# Substitutions in a minibinder against a Bacteroidota DUF2147 domain-containing protein

The target is a DUF2147 domain-containing protein from Bacteroidota.

Target sequence: MKYLIVIFLGLWTSVGAFGQSKSDAILGQYWINNKEGRIQIYKRNQCYYGKIVWRRVPRKDSENPDPQLRSRRVLGITFLYNFTYDDGEWIGGKVYNINNGRTYSGKLWLEDGGKTLKMRGYIGYSLFGKTMRLQRVSR

Starting binder sequence: DIEALLEAAYDSYFDDIDPDQDPEEDVEILLSNAEELIEKYGPNNPEAKELRSSIYDIAEEILKRSREAQQ

Here is the predicted structure of the unmutated complex.
Amino acid sequence: MKYLIVIFLGLWTSVGAFGQSKSDAILGQYWINNKEGRIQIYKRNQCYYGKIVWRRVPRKDSENPDPQLRSRRVLGITFLYNFTYDDGEWIGGKVYNINNGRTYSGKLWLEDGGKTLKMRGYIGYSLFGKTMRLQRVSR
Amino acid sequence: DIEALLEAAYDSYFDDIDPDQDPEEDVEILLSNAEELIEKYGPNNPEAKELRSSIYDIAEEILKRSREAQQ
């Protein structure tokens, strides 16, 4: 009379969790605008993207250079796109700034044990840029 | 045209103020670049000195406006 405990699932689960890549550390949600908004970093086809997933105050994409896009809500748009992981940073992507309608080259990295996302937008070489610090949503 | 690039960078940095900005990081990057220019071209190169001075002025303005925005 024996209860067969499937230890196999426990070991598999542990191996799976341990096997996550460093490139996926950026995934999750982050606060923006003094907690007046949230973004979500997600992965698609080996690239990383960021979309606006919540805002306290609704806003339209009124500064967009394409007149046909100016009436859309910013909620749900992807404003970070085409980032690839390289040796501790996410590079090669773009940052769309809803406040001025401009798109910058981007670089992303983590600090504070992954609790802080740094997001730098720049033109040309990184001398001419602006860096944002975003806190990860806890829990 | 270095001066035109600096003017464009200055205008782009100050065209909006964001509560998520990290002005200390931006200043650190600017100052590091200024010192690299002096190291590369020598402290007596007039163009390197002028560019360094312009970068320092931009860095000071970033910190000044960031403090005012926190008031």

Every structure and binding outcome here comes from a computed prediction, not a measurement.

## D26N

The binder's D26, in helix 2, forms a salt bridge with the target's R120, hydrogen-bonds to T131 and rests against K130. In silico, the D26N mutant's affinity declines relative to the parent sequence, which stays in place.

The mutant cannot be positioned reliably. Asparagine keeps aspartate's size but drops its charge, so the salt bridge probably matters.

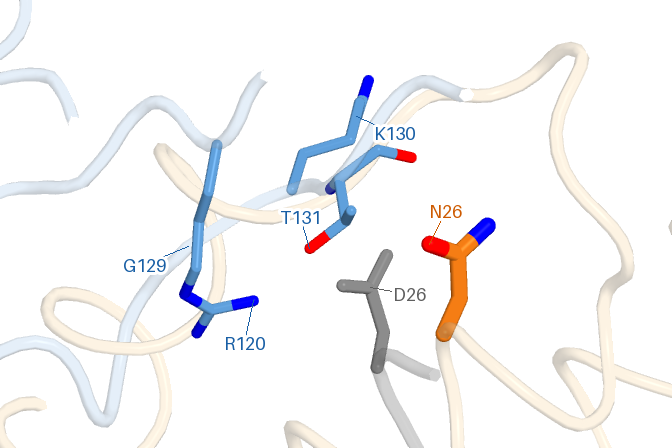
D26N overlaid on the parent pose near R120 and T131, with the old side chain gray, the new one orange and target residues blue. These views use one predicted model apiece and draw its polar contacts as dashes; the text goes by what most predictions agree on, which may be fewer bonds.

## D22L/D26E

This mutant changes D26 along with the binder's loop residue D22, which pairs with the target's K118 and makes a backbone hydrogen bond with T131. Predicted affinity goes down, and the pair is dropped.

No dependable pose emerges. Leucine cannot form a salt bridge, and glutamate may reach too far, but either substitution could be responsible.

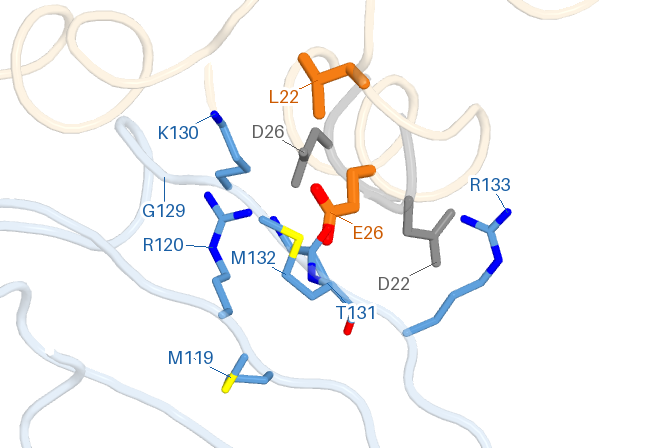
D22L/D26E overlaid on the parent pose near the target's R120, T131 and R133.

## D20E

In the binder's loop, D20 nestles against the target's I32, M132 and L134 and hydrogen-bonds to the backbones of N33 and R133. D20E is a predicted loss for binding and is set aside.

Its placement is uncertain. Since the charge is unchanged, the extra methylene probably spoils a close fit.

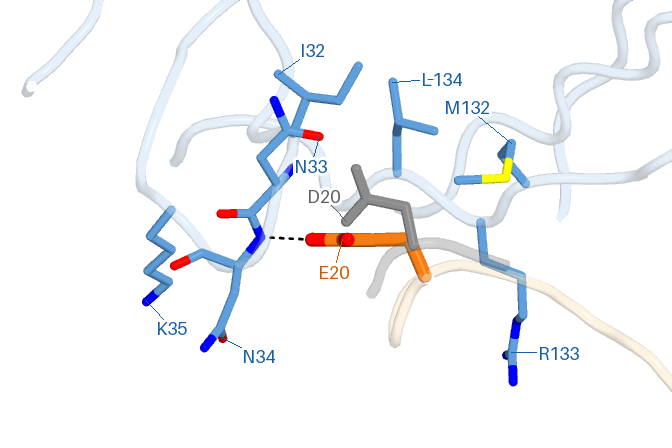
D20E beside the target's I32, N33, M132 and L134.

## D18S

The binder's D18, also in the loop, leans on the target's M132. With D18S, modelled binding is enhanced, and this mutant becomes the parent sequence.

Serine keeps the M132 contact, while the binder's L5 loses touch with the target's F128. These contacts don't explain the gain, though shedding a charge from an acidic loop might help.

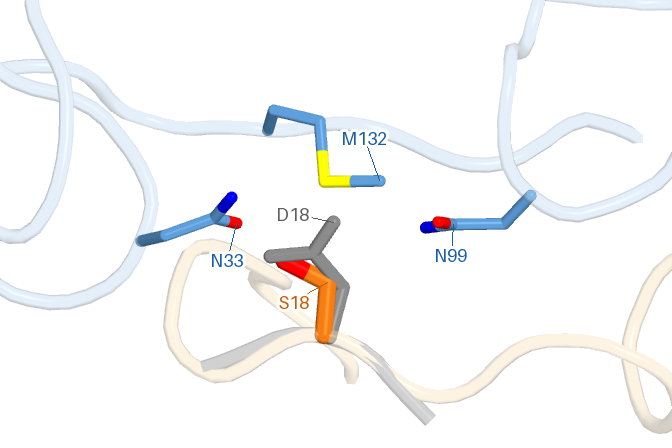
D18S with the target's N33, N99 and M132.

## I2L

I2, at the start of the binder's helix 1, has no consistent contact with the target. The I2L mutant is expected to bind about as strongly as the parent sequence, which is retained.

Leucine doesn't engage the target either, as might be expected of a conservative swap outside the interface.

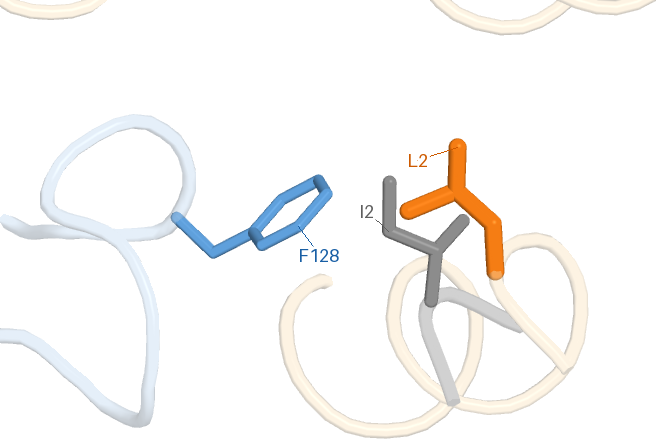
I2L and the target's F128.

## D16R/D22S

In the current parent sequence, loop residue D16 hydrogen-bonds to the target's N97, touches N99 and bonds through its backbone to K130. D22 forms salt bridges with the target's K118 and R133. The D16R/D22S mutant is predicted to grip far less tightly and is discarded.

Its binding mode is unresolved. Adding a positive charge and removing a negative one both look unfavorable against this basic surface, though their effects can't be separated.

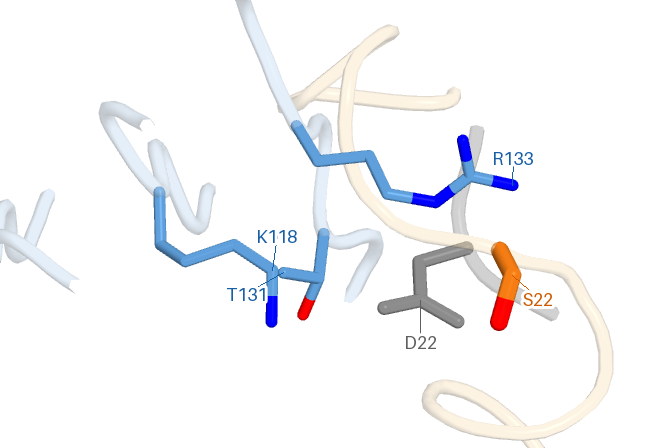
The D22S half of the pair, overlaid on the parent pose near the target's K118, T131 and R133.

## N33M

The binder's N33, in helix 2, sits against the target's L127 and hydrogen-bonds to its backbone. Computed affinity falls sharply with N33M, so the parent sequence stands.

The model finds no convincing placement. Methionine might seem a natural partner for leucine, but its longer side chain may crowd this target loop.

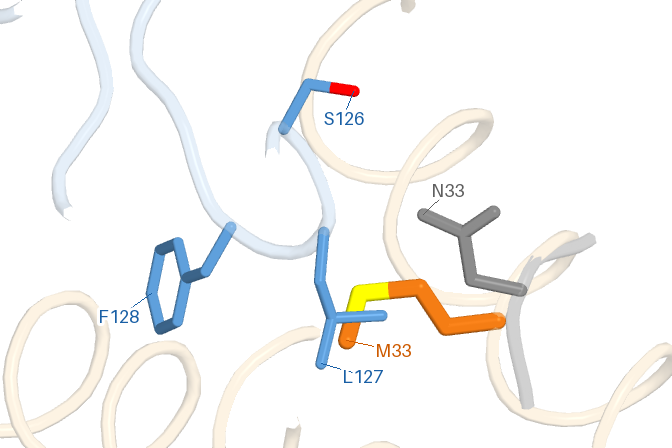
N33M overlaid on the parent pose near the target's S126, L127 and F128.

## Y13M

Y13, in the binder's helix 1, lies against the target's G129 and K130, with its backbone hydrogen-bonded to K130. Predicted affinity drops for Y13M, and tyrosine stays.

Methionine keeps the hydrogen bond but now lies against F128 and G129, while the binder's E25 picks up the target's W109. A flexible chain may cover this patch less well than a flat ring.

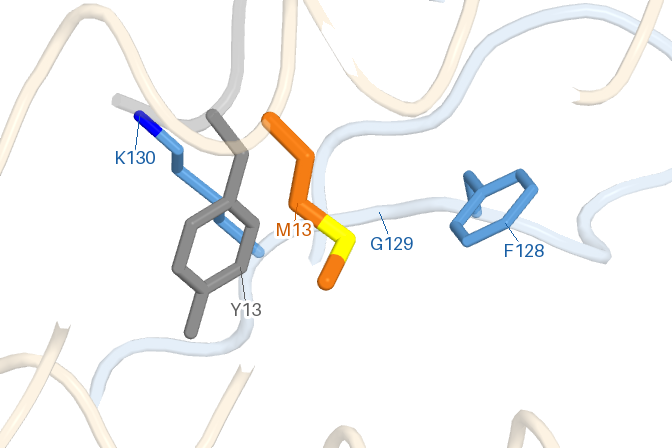
Y13M beside the target's F128, G129 and K130.

## D16T

This substitution alters the binder's D16 alone, at its contacts with the target's N97, N99 and K130. The model counts D16T as a loss for binding, and it goes no further.

There is no trustworthy pose. Branched, neutral threonine probably cannot reproduce aspartate's hydrogen bonding or its attraction to the basic surroundings.

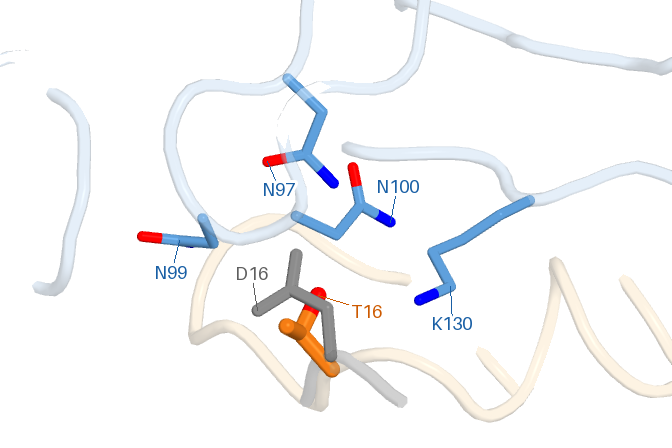
D16T overlaid on the parent pose near the target's N97, N99 and K130.

## S12M

The binder's S12, in helix 1, hydrogen-bonds to the target's Y104. S12M greatly enhances predicted binding and becomes the parent sequence.

Methionine settles against the target's Y104, F128 and G129, and its backbone takes over the K130 hydrogen bond from Y13. The binder's L5 regains F128, D11 forms a salt bridge with R102, and E25 is no longer close to the target's like-charged E111. The likely main benefit is filling a greasy space that serine was too small to reach.

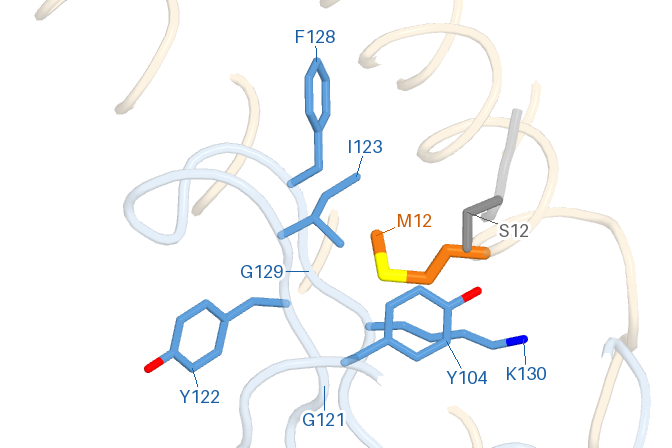
S12M among the target's Y104, I123, F128 and G129.

## D26Y

The binder's D26 still pairs with the target's R120 and hydrogen-bonds to T131. The D26Y mutant is expected to bind much less strongly and is not kept.

It has no well-defined pose. Like asparagine, tyrosine lacks the charge, and its bulk probably compounds the problem.

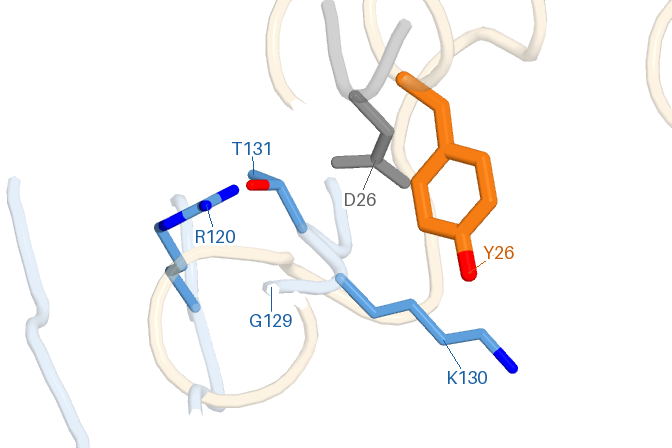
D26Y overlaid on the parent pose near the target's R120, K130 and T131.

## D20N/D26S

Both binder aspartates change together: D20, tucked against the target's I32, M132 and L134, and D26, the partner of R120. The modelled grip loosens dramatically, leaving the parent sequence unchanged.

The complex cannot be modelled with confidence. Losing the charge at 26 fits the earlier results, so the cost of D20N itself remains unknown.

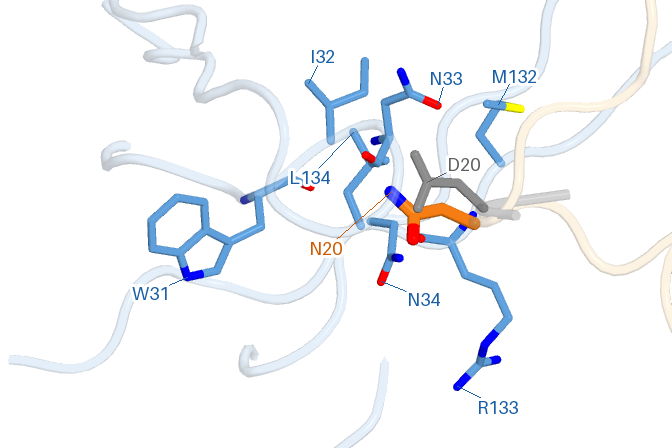
The D20N half of the pair, overlaid on the parent pose near the target's I32, N33 and M132.

## L31K/N33G

In the binder's helix 2, L31 makes no lasting target contact, while N33 touches the target's L127 and hydrogen-bonds to the backbones of S126 and L127. In silico, L31K/N33G improves affinity, and both substitutions enter the parent sequence.

Lysine stays clear of the target, and glycine only grazes L127. The binder's Y13 recovers its K130 hydrogen bond and D22 gains contact with T131. Meanwhile D11 and D15 lose packing against the target's R102 and N100, respectively, and E25 again approaches E111.

Relief of crowding at binder position 33 would fit the N33M result, but neither substitution is tested alone.

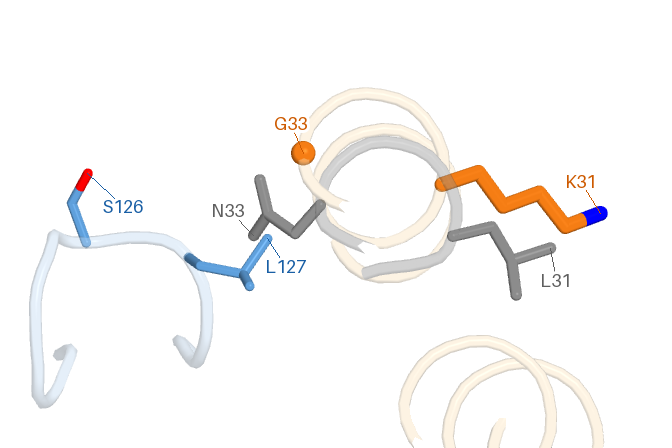
L31K/N33G with the target's S126 and L127.

## M12K

The binder's M12 rests against the target's Y104, F128 and G129. Predicted affinity plunges with M12K, so methionine remains.

The mutant's position on the target is unclear. Lysine is similarly long, but it would put a positive charge in a greasy site near K130. Nonpolar character therefore seems to matter as well as reach.

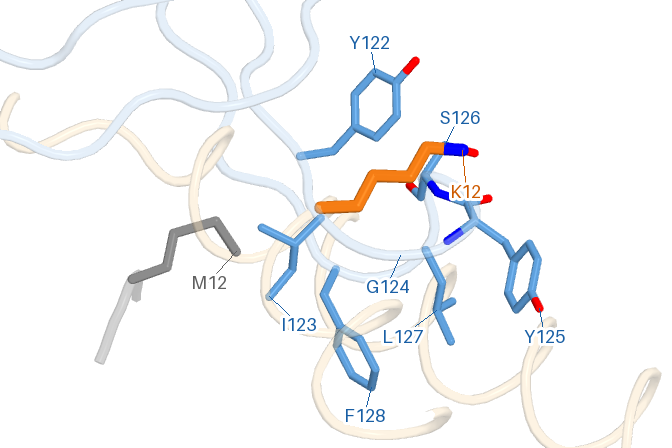
M12K overlaid on the parent pose near the target's I123, L127 and F128.

## D20Y

The binder's D20 still sits against the target's I32, M132 and L134, bonded to the backbones of N33 and R133. D20Y is a large predicted loss for binding and is dropped.

Tyrosine touches only the target's N33 and N34, and those hydrogen bonds vanish. The binder's S18 and P19 lose their contacts with M132 and the target's N33, and Y13 loses its bond to K130. As with glutamate, the site appears too tight for a larger side chain.

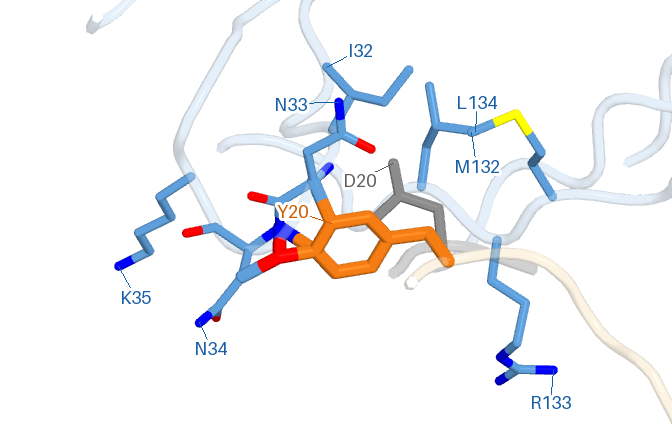
D20Y beside the target's I32, N33, N34 and M132.

## A9W

A9, in the binder's helix 1, touches the target's F128. With A9W, modelled binding is roughly preserved, and the parent sequence keeps alanine.

Tryptophan contacts F128 and hydrogen-bonds to the backbone of G129. The binder's M12 shifts toward G121 and I123, giving up F128 and its K130 bond, while Y13 trades packing on F128 for K130. The gains and losses appear to cancel.

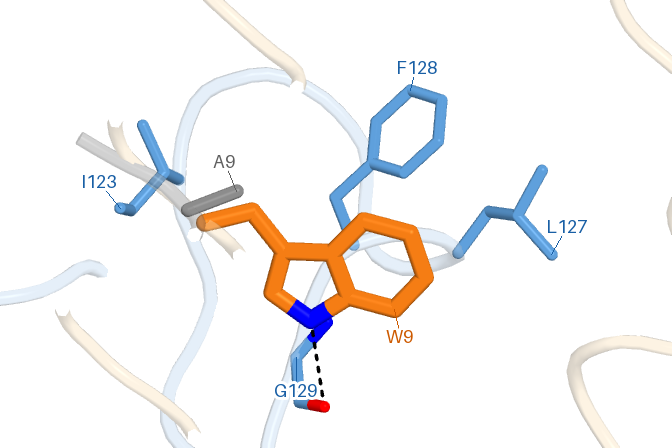
A9W near the target's I123, F128 and G129.

## The resulting design

The best design carries S12M/D18S/L31K/N33G. It is predicted to bind far better than the starting binder, with a confidently modelled interface.

Final binder sequence: DIEALLEAAYDMYFDDISPDQDPEEDVEILKSGAEELIEKYGPNNPEAKELRSSIYDIAEEILKRSREAQQ

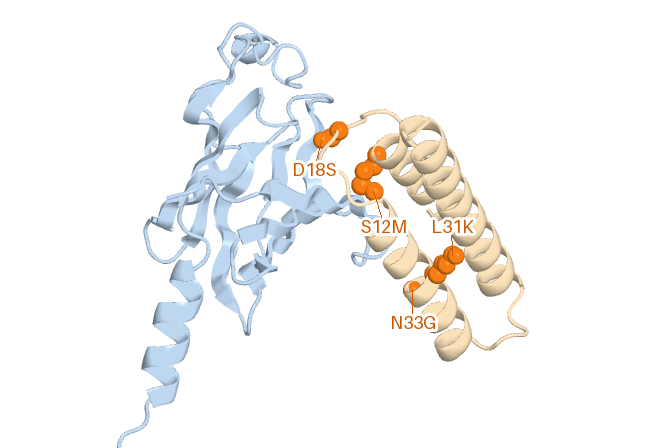
The final complex, with the target pale blue, the binder pale orange and the substituted side chains as orange spheres.

## What this target wants

The predictions favor nonpolar coverage of the target's L127 and F128, supplied by the binder's L5, L6, A9, M12, Y13, L30 and I55. Position 12 does best with methionine reaching toward Y104, and far worse with serine or lysine. Position 13 prefers tyrosine to methionine, while extra bulk at 9 brings no clear benefit.

They also favor aspartates along the target's polar, basic face: D16 by N97 and K130, D20 by the N33 backbone, and D26 against R120 and T131. D22, facing K118 and R133, looks worth keeping too, although it is only ever changed in pairs. Not every acid is needed, since serine does better at 18.

The changes to avoid are neutralizing binder position 26, enlarging 20, replacing D16 with threonine and putting a positive charge at 12. Binder position 33 seems best kept small, with the caveat that glycine's apparent benefit comes together with L31K.